# Editing a minibinder against a Rokubacteria transcriptional repressor

The target was a transcriptional repressor from unclassified Candidatus Rokubacteria.

Target sequence: MIALLADRGYRLTAPRRQILDVLLASGTPLSAAGIHRRLENRRINLASVYRTIWVLLGLEALRATDAIGGEKRFELADPLGAHHHHLICQDCGRIEDLEGCPLEERVLRAVNRRVRRSRRFRIVEHELRLIGACADCDGAGRRTRARRRP

Starting binder sequence: MSARIETKYLIVEIEETEESIRVVLTLKKTGEILVAELPKSKIKIDEDAAVLLYEFLAENGYGDDESIAMDAMMSLFEFFKNN

Folding the sequences together gives this model.
Amino acid sequence: MIALLADRGYRLTAPRRQILDVLLASGTPLSAAGIHRRLENRRINLASVYRTIWVLLGLEALRATDAIGGEKRFELADPLGAHHHHLICQDCGRIEDLEGCPLEERVLRAVNRRVRRSRRFRIVEHELRLIGACADCDGAGRRTRARRRP
Amino acid sequence: MSARIETKYLIVEIEETEESIRVVLTLKKTGEILVAELPKSKIKIDEDAAVLLYEFLAENGYGDDESIAMDAMMSLFEFFKNN
């Protein structure tokens, strides 16, 4: 994360470092106000939090999520790594988050290197959609699943 | 210099004049229009403008509306990036 930011010319000032530390320590996405409340240095104002969020979104180091009521939440994005992938039940349409990336980090790095060398293209994120049957659907129709063809 | 930025919750129109940056926020849900004048004399860096805009939003009852505040702030920073 820090090396990627430096490679992009991002200057890691003390306030920006503290905002990143709050995001790193959080196990859940935070709103801008949530980040601000968690800062130990109370001299860092909310505008600096918004500025840091904006810069990090532009560098694709943050991921934004809409919460209930349209409130935006933010979490650190790994360039190719830990993010919320989706399990999609093709039978009932349930969408579940898969914590962590099921792809090996070495595979993701190899793809990124190949694309960067061959295409002048910078990968900033990926989404893995894994389509199958959830526990409720798989348990109920295991032996008849072959009859459910598209 | 001017820009029009449409976000999920706002239409944001930003116009730089000789003495100020004028920010017109149209709230998509209600149609309400808010007009902020950000004096350039108080703006040395883009974070100064963001503080002024946030104070304006708070004075108009939107200080706790993070969706409105975020859309407004991101639009303002995008304007500075492109100019």
């Amino acid at each position: 994360m820090i090396a990627l930011l430096a490679d992009r010319g991002y200057r890691l000032t003390a306030p920006r470092r503290q905002i990143l530390d709050v995001l790193l320590a959080s196990g859940t996405p935070l709103s801008a106000a949530g980040i601000h409340r968690r800062l130990e240095n109370r001299r860092i104002n909310l505008a600096s939090v918004y500025r840091t969020i904006w810069v990090l979104l532009g560098l694709e180091a943050l991921r934004a999520t809409d919460a209930i009521g349209g409130e935006k939440r933010f979490e650190l994005a790994d360039p190719l790594g830990a993010h919320h992938h989706h399990l999609i039940c093709q039978d009932c349409g349930r969408i579940e988050d898969l914590e962590g990336c099921p792809l090996e980090e070495r595979v993701l790095r190899a793809v990124n290197r190949r694309v960067r060398r061959s295409r002048r293209f910078r990968i900033v994120e990926h989404e893995l959609r894994l389509i199958g049957a959830c526990a409720d659907c798989d348990g109920a129709g295991r032996r008849t699943r072959a009859r459910r063809r598209p | 210099m001017s820009a029009r930025i449409e976000t999920k919750y706002l239409i944001v129109e930003i116009e730089e004049t000789e003495e100020s940056i004028r920010v017109v926020l149209t709230l998509k849900k209600t149609g309400e229009i808010l007009v902020a004048e950000l004096p350039k004399s108080k703006i040395k860096i883009d974070e100064d403008a963001a503080v002024l805009l946030y104070e304006f939003l708070a004075e108009n009852g939107y200080g706790d509306d993070e969706s409105i505040a975020m859309d407004a702030m991101m639009s303002l920073f995008e304007f500075f990036k492109n100019n």

Nothing was measured at the bench; every structure and effect on binding was predicted by a model.

## Design 1: methionine 73 to leucine, glutamate 78 to phenylalanine

The binder's second helix took methionine 73 to leucine and glutamate 78 to phenylalanine. Predicted affinity worsened. Neither this design nor the starting binder could be placed reliably on the target, so contacts offered no explanation. The starting sequence remained the baseline, the best design so far.

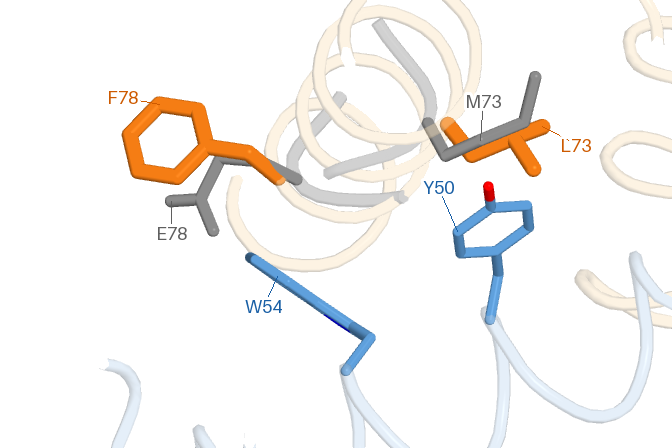
Methionine 73 to leucine and glutamate 78 to phenylalanine, with old side chains gray, new ones orange, and target Tyr50 and Trp54 blue. Here and below, any dashes link polar atoms that lie close in one sampled model; the discussion ignores those that don't recur across predictions.

## Design 2: tyrosine 9 to phenylalanine, lysine 81 to arginine

With tyrosine 9 to phenylalanine in a binder loop and lysine 81 to arginine in the second helix, predicted binding stayed about level. Both edits were conservative, preserving an aromatic ring and a positive charge. The binder's placement remained uncertain, and neither was kept.

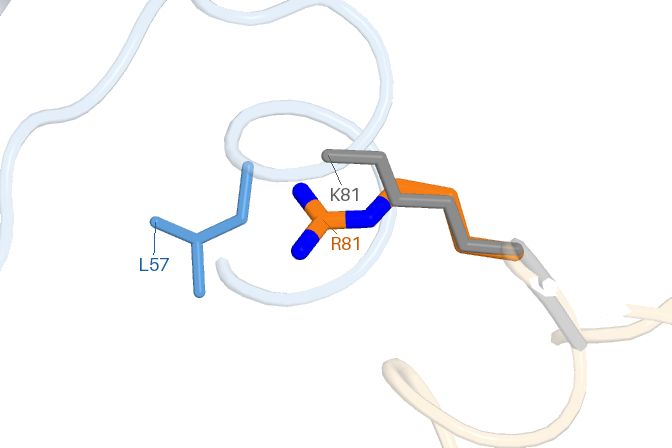
Lysine 81 to arginine near target Leu57, with the old binder overlaid on the new pose.

## Design 3: aspartate 46 to methionine, alanine 69 to serine

A pass at aspartate 46 to methionine in the binder's first helix and alanine 69 to serine in its second seemed to hurt modelled binding. One edit removed a charge and the other added a hydroxyl, but without a dependable complex the cause was unclear. Both were dropped.

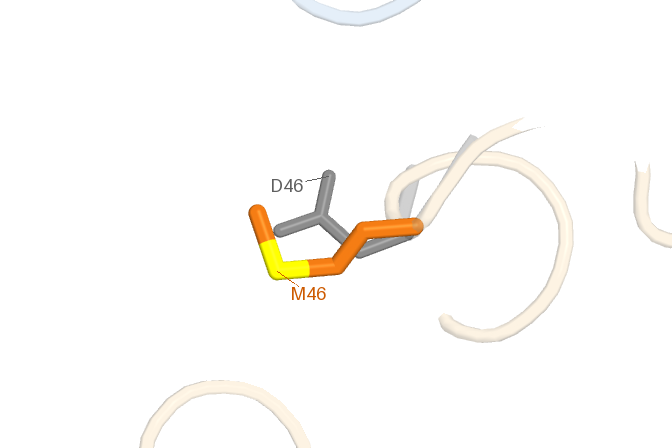
Aspartate 46 to methionine, with the old binder overlaid on the new pose and no target residue near enough to draw.

## Design 4: serine 67 to aspartate

When serine 67 was changed to aspartate in the binder's second helix, predicted recognition of the target deteriorated. A small neutral side chain had become an acid, and the binder still had no settled position. The baseline stood.

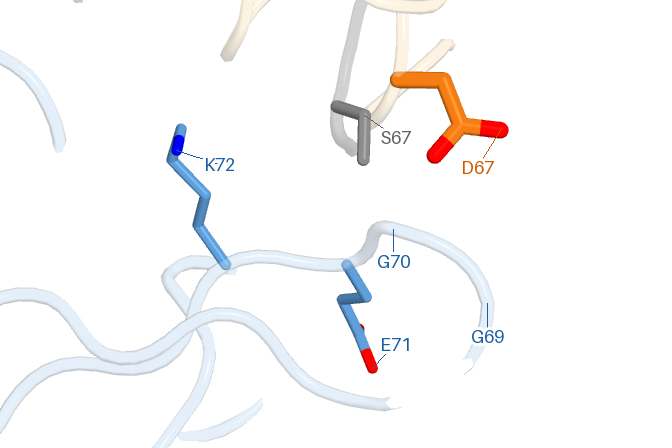
Serine 67 to aspartate beside target Gly69, Gly70, Glu71 and Lys72.

## Design 5: serine 67 to lysine

Relative to the baseline, the design with serine 67 to lysine was predicted to bind far better. A credible complex emerged, in which binder Lys67 hydrogen-bonded to the backbone of target Gly69 and lay against target Gly70 and Glu71.

Lysine is long enough to reach an exposed backbone, and its positive charge plausibly suited the neighborhood of target Glu71. That reading also fit serine, which is short, and aspartate, which the glutamate would repel. This design became the baseline.

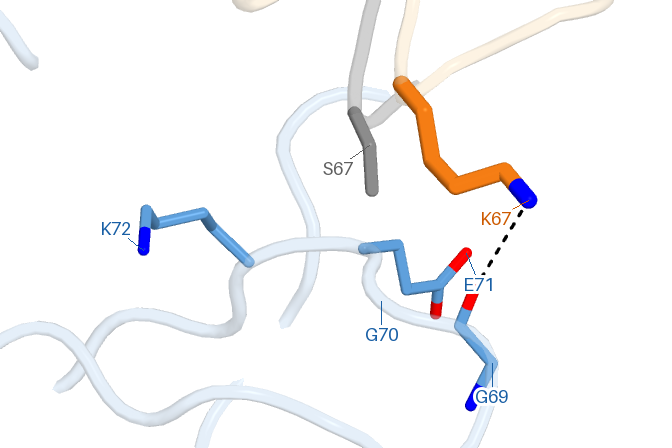
Serine 67 to lysine beside target Gly69, Gly70, Glu71 and Lys72.

## Design 6: lysine 8 to tyrosine

The edit was lysine 8 to tyrosine, in a binder loop. Computed affinity worsened. The lysine had made no lasting contact, whereas the tyrosine rested on target Gly69 and Gly70.

The binder shifted, so that its Tyr9 hydrogen-bonded to the backbone of target Gly69 and its Asp46 and Glu47 met target Trp54. However, binder Asp46 lost its salt bridge and packing with target Arg51, and binder Glu47 lost a hydrogen bond to target Ser48. Those losses may have outweighed the gains, and the baseline was unchanged.

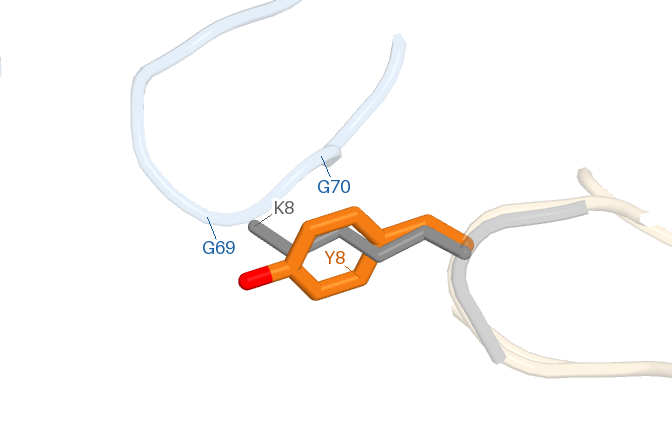
Lysine 8 to tyrosine near target Gly69 and Gly70, with the old binder overlaid on the new pose.

## Design 7: lysine 8 to tyrosine, isoleucine 45 to glutamate

With the loop edits lysine 8 to tyrosine and isoleucine 45 to glutamate in place, predicted binding rose. The binder shifted with much the same gains and losses as in design 6, except that its Glu47 gained a salt bridge to target Arg16.

Only binder Glu45 distinguished the two designs, so it made the difference, although neither it nor the isoleucine held a steady target contact. Its effect was presumably indirect, perhaps positioning the start of the first helix for the new salt bridge. Both edits joined the baseline.

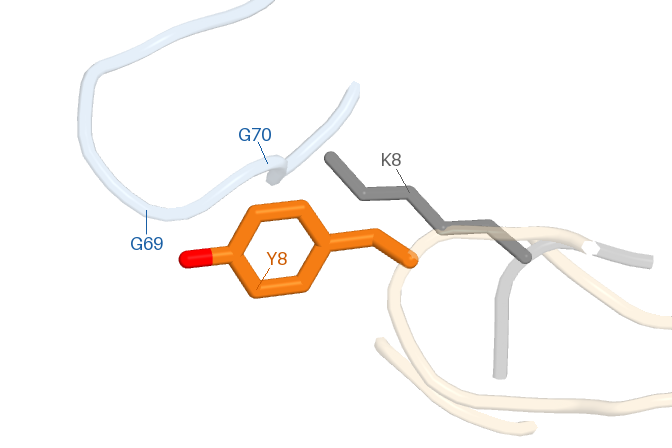
Lysine 8 to tyrosine beside target Gly69 and Gly70.

## Design 8: glutamate 47 to valine, glutamate 66 to aspartate

Trying glutamate 47 to valine in the binder's first helix and glutamate 66 to aspartate in its second seemed to hurt predicted binding badly. The valine still touched target Arg51 and Trp54, but gave up target Val55 and the salt bridge to Arg16.

Binder Glu66 had hydrogen-bonded to the backbone of target Ala32 and Ala33; the shorter aspartate bonded to target Tyr50 instead. Binder Val51 also parted from target Arg51, and binder Met73 from target Trp54. Lost charge and lost reach could each have contributed. Neither edit was kept.

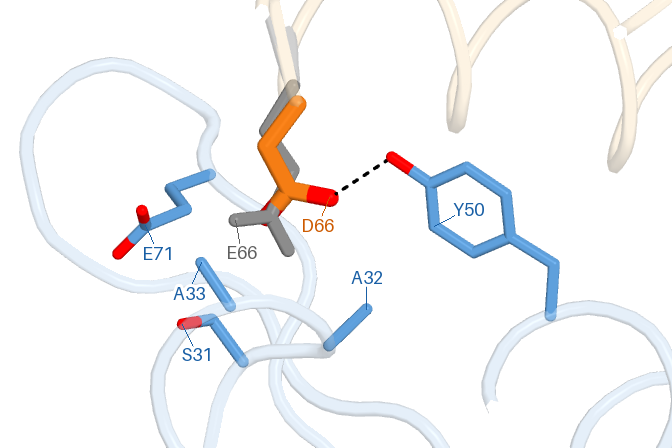
Glutamate 66 to aspartate among target Ser31, Ala32, Ala33, Tyr50 and Glu71.

## Design 9: tyrosine 8 to valine, methionine 70 to arginine

Once the binder carried tyrosine 8 to valine and methionine 70 to arginine, modelled recognition deteriorated sharply, and no reliable complex remained. The loop tyrosine had covered target Gly69 and Gly70, while the methionine reached from the second helix to target Tyr50, Lys72 and Phe74.

Arginine may have been unwelcome in a largely aromatic patch beside a lysine, and valine offered no flat face to the glycines. The effects could not be separated, and both edits were discarded.

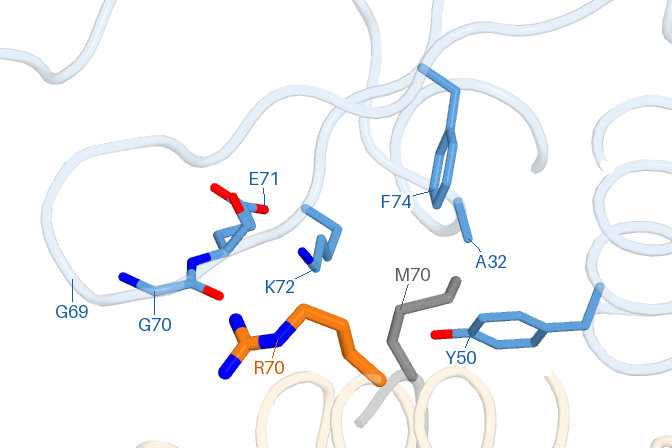
Methionine 70 to arginine among target residues including Tyr50, Lys72 and Phe74.

## Design 10: methionine 74 to glutamine, phenylalanine 80 to isoleucine

The binder's second helix took methionine 74 to glutamine and phenylalanine 80 to isoleucine. Predicted affinity worsened greatly, and the placement became uncertain. The methionine had nestled against target Leu57 and Phe74, and the phenylalanine against target Trp54. A polar amide, a missing ring, or both probably disrupted this hydrophobic face. The baseline held.

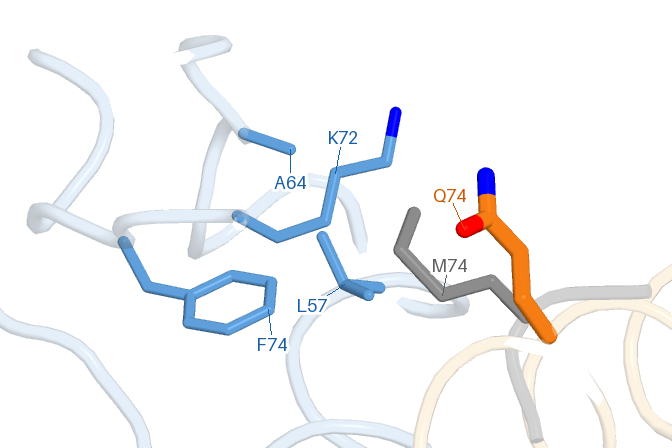
Methionine 74 to glutamine near target Leu57, Ala64, Lys72 and Phe74.

## Design 11: leucine 76 to lysine

With leucine 76 to lysine in the binder's second helix, computed binding fell steeply. The leucine had leaned on target Trp54; with lysine, the binder could no longer be positioned with confidence. A likely reason was the cost of burying a charge in a nonpolar contact. Leucine stayed.

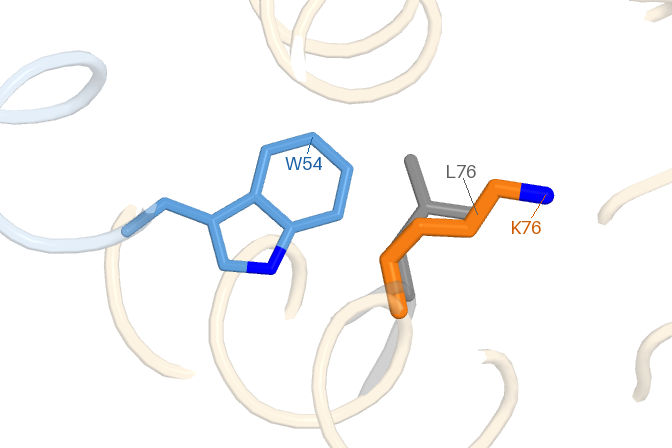
Leucine 76 to lysine beside target Trp54.

## Design 12: alanine 50 to valine, phenylalanine 77 to threonine

A pass at alanine 50 to valine in the binder's first helix and phenylalanine 77 to threonine in its second seemed to hurt modelled binding severely. The valine kept alanine's contact with target Trp54 and added target Tyr50.

The phenylalanine had spanned target Trp54, Leu57 and Gly58, whereas threonine only hydrogen-bonded to the tryptophan. The backbone of binder Met73 bonded there too, but binder Met74 lost target Phe74. The new hydrogen bonds apparently did not repay the lost hydrophobic cover, though the valine may also have crowded the site. Both edits were dropped.

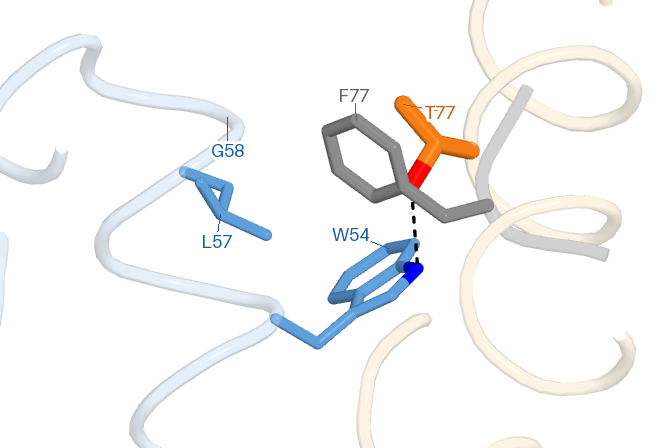
Phenylalanine 77 to threonine beside target Trp54, Leu57 and Gly58.

## Design 13: aspartate 46 to leucine, phenylalanine 77 to leucine

When the binder's helices took aspartate 46 to leucine and phenylalanine 77 to leucine, predicted recognition deteriorated. Each leucine kept its predecessor's target partners: Trp54 for position 46, and Trp54, Leu57 and Gly58 for position 77.

Binder Tyr9 gained target Gly70, and the backbone of binder Met73 hydrogen-bonded to target Trp54. But binder Asp48 lost its salt bridge to target Arg51, while binder Tyr54 and Glu66 lost packing against target Leu46 and Ala33, respectively. The decline was milder than in design 12, suggesting that leucine replaced the ring better than threonine, although the companion edits differed. The baseline stood.

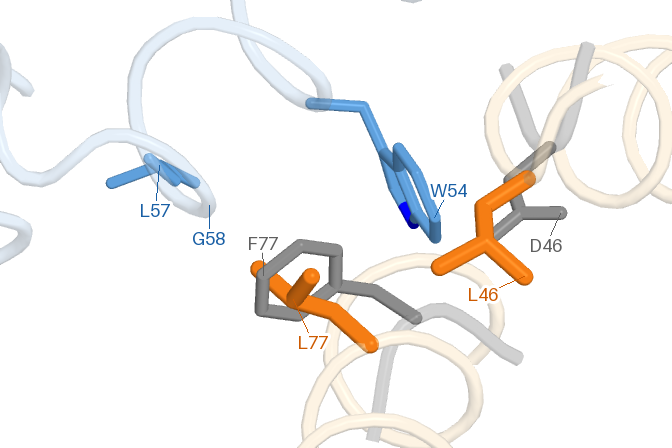
Phenylalanine 77 to leucine and aspartate 46 to leucine with target Trp54, Leu57 and Gly58.

## Design 14: leucine 76 to phenylalanine

Relative to the baseline, the design with leucine 76 to phenylalanine was predicted to bind far worse. Both side chains touched target Trp54, so the contacts did not explain the loss. Together with design 11, it suggested that this second-helix position needed leucine's size and shape as well as its hydrophobicity. The edit was not kept.

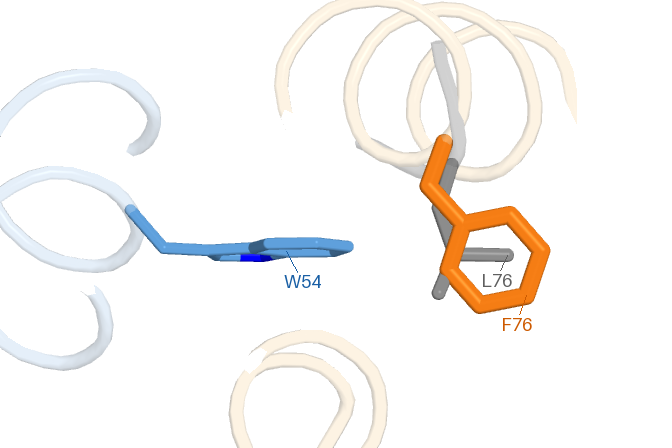
Leucine 76 to phenylalanine beside target Trp54.

## Design 15: tyrosine 54 to leucine, glutamate 66 to alanine

The edits were tyrosine 54 to leucine in the binder's first helix and glutamate 66 to alanine in its second. Computed affinity worsened greatly, leaving no trustworthy complex. The tyrosine had lain across target Leu46, Ala47 and Tyr50, a surface leucine might cover poorly. Alanine's side chain could not replace the glutamate's hydrogen bonds to the backbone of target Ala32 and Ala33. Either loss could have mattered, and both edits were discarded.

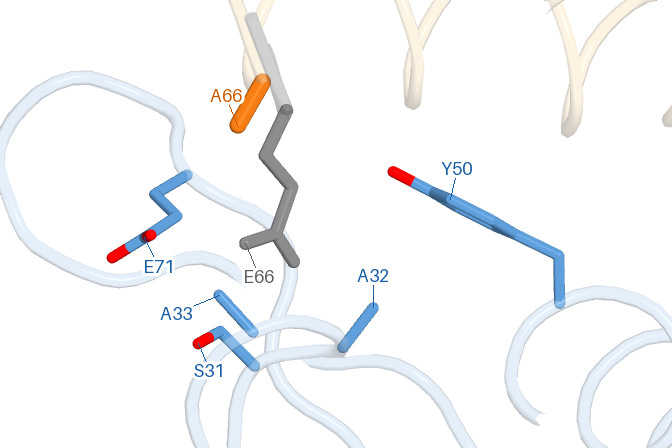
Glutamate 66 to alanine among target Ser31, Ala32, Ala33, Tyr50 and Glu71.

## Design 16: tyrosine 9 to histidine, methionine 73 to isoleucine

With tyrosine 9 to histidine in the binder's loop and methionine 73 to isoleucine in its second helix, predicted binding rose. The tyrosine had hydrogen-bonded to the backbone of target Gly69; histidine kept that bond, added one to the backbone of target Gly70, and sat against that residue.

The methionine had touched target Trp54, while isoleucine also reached target Tyr50. A compact polar ring plausibly suited the exposed backbone, and a branched hydrophobe the aromatic pair, but neither edit was tested alone. Both were carried forward.

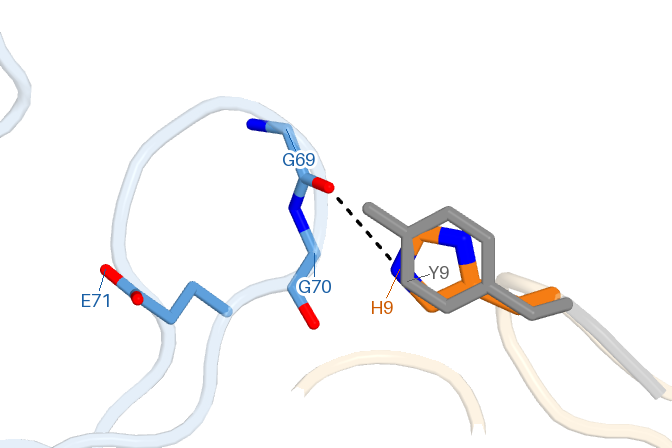
Tyrosine 9 to histidine beside target Gly69, Gly70 and Glu71.

## The resulting binder

Design 16 was the best overall, with a confidently modelled interface and far better predicted binding than the start. It carried lysine 8 to tyrosine, tyrosine 9 to histidine, isoleucine 45 to glutamate, serine 67 to lysine and methionine 73 to isoleucine.

Final binder sequence: MSARIETYHLIVEIEETEESIRVVLTLKKTGEILVAELPKSKIKEDEDAAVLLYEFLAENGYGDDEKIAMDAIMSLFEFFKNN

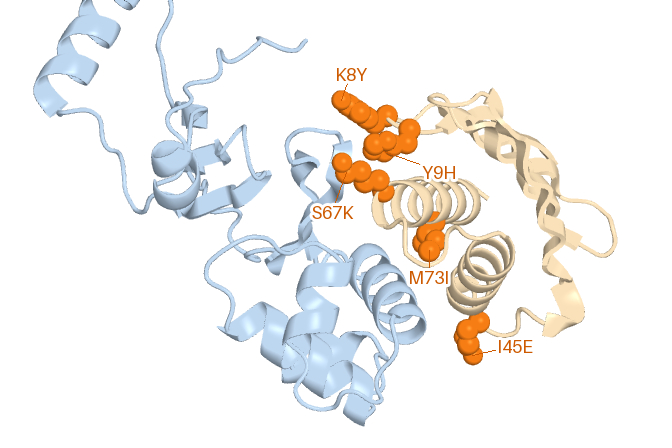
The final complex, with the target pale blue, the binder pale orange, and side chains that differ from the start as orange spheres.

## What this target wants from a binder

The predictions favored a closely fitted hydrophobic face around target Tyr50, Trp54, Leu57 and Phe74, supplied mainly by binder Tyr54, Met70, Ile73, Met74, Leu76, Phe77 and Phe80. Around it they favored binder acids: Glu47 for target Arg16, Asp48 for target Arg51, and Glu66 for the backbone of target Ala32 and Ala33. Binder Tyr8 and His9 laid rings against the target's Gly69 and Gly70, although the tyrosine was favored only alongside binder Glu45. Lysine at binder position 67 first gave a reliable complex, even though it was not among the final contacts.

The clearest things to avoid, from single edits, were aspartate at binder position 67 and lysine or phenylalanine at 76. Less directly, paired edits argued against polar side chains at binder positions 70, 74 and 77, removing the rings at 54, 77 and 80, and shortening or neutralizing the glutamates at 47 and 66.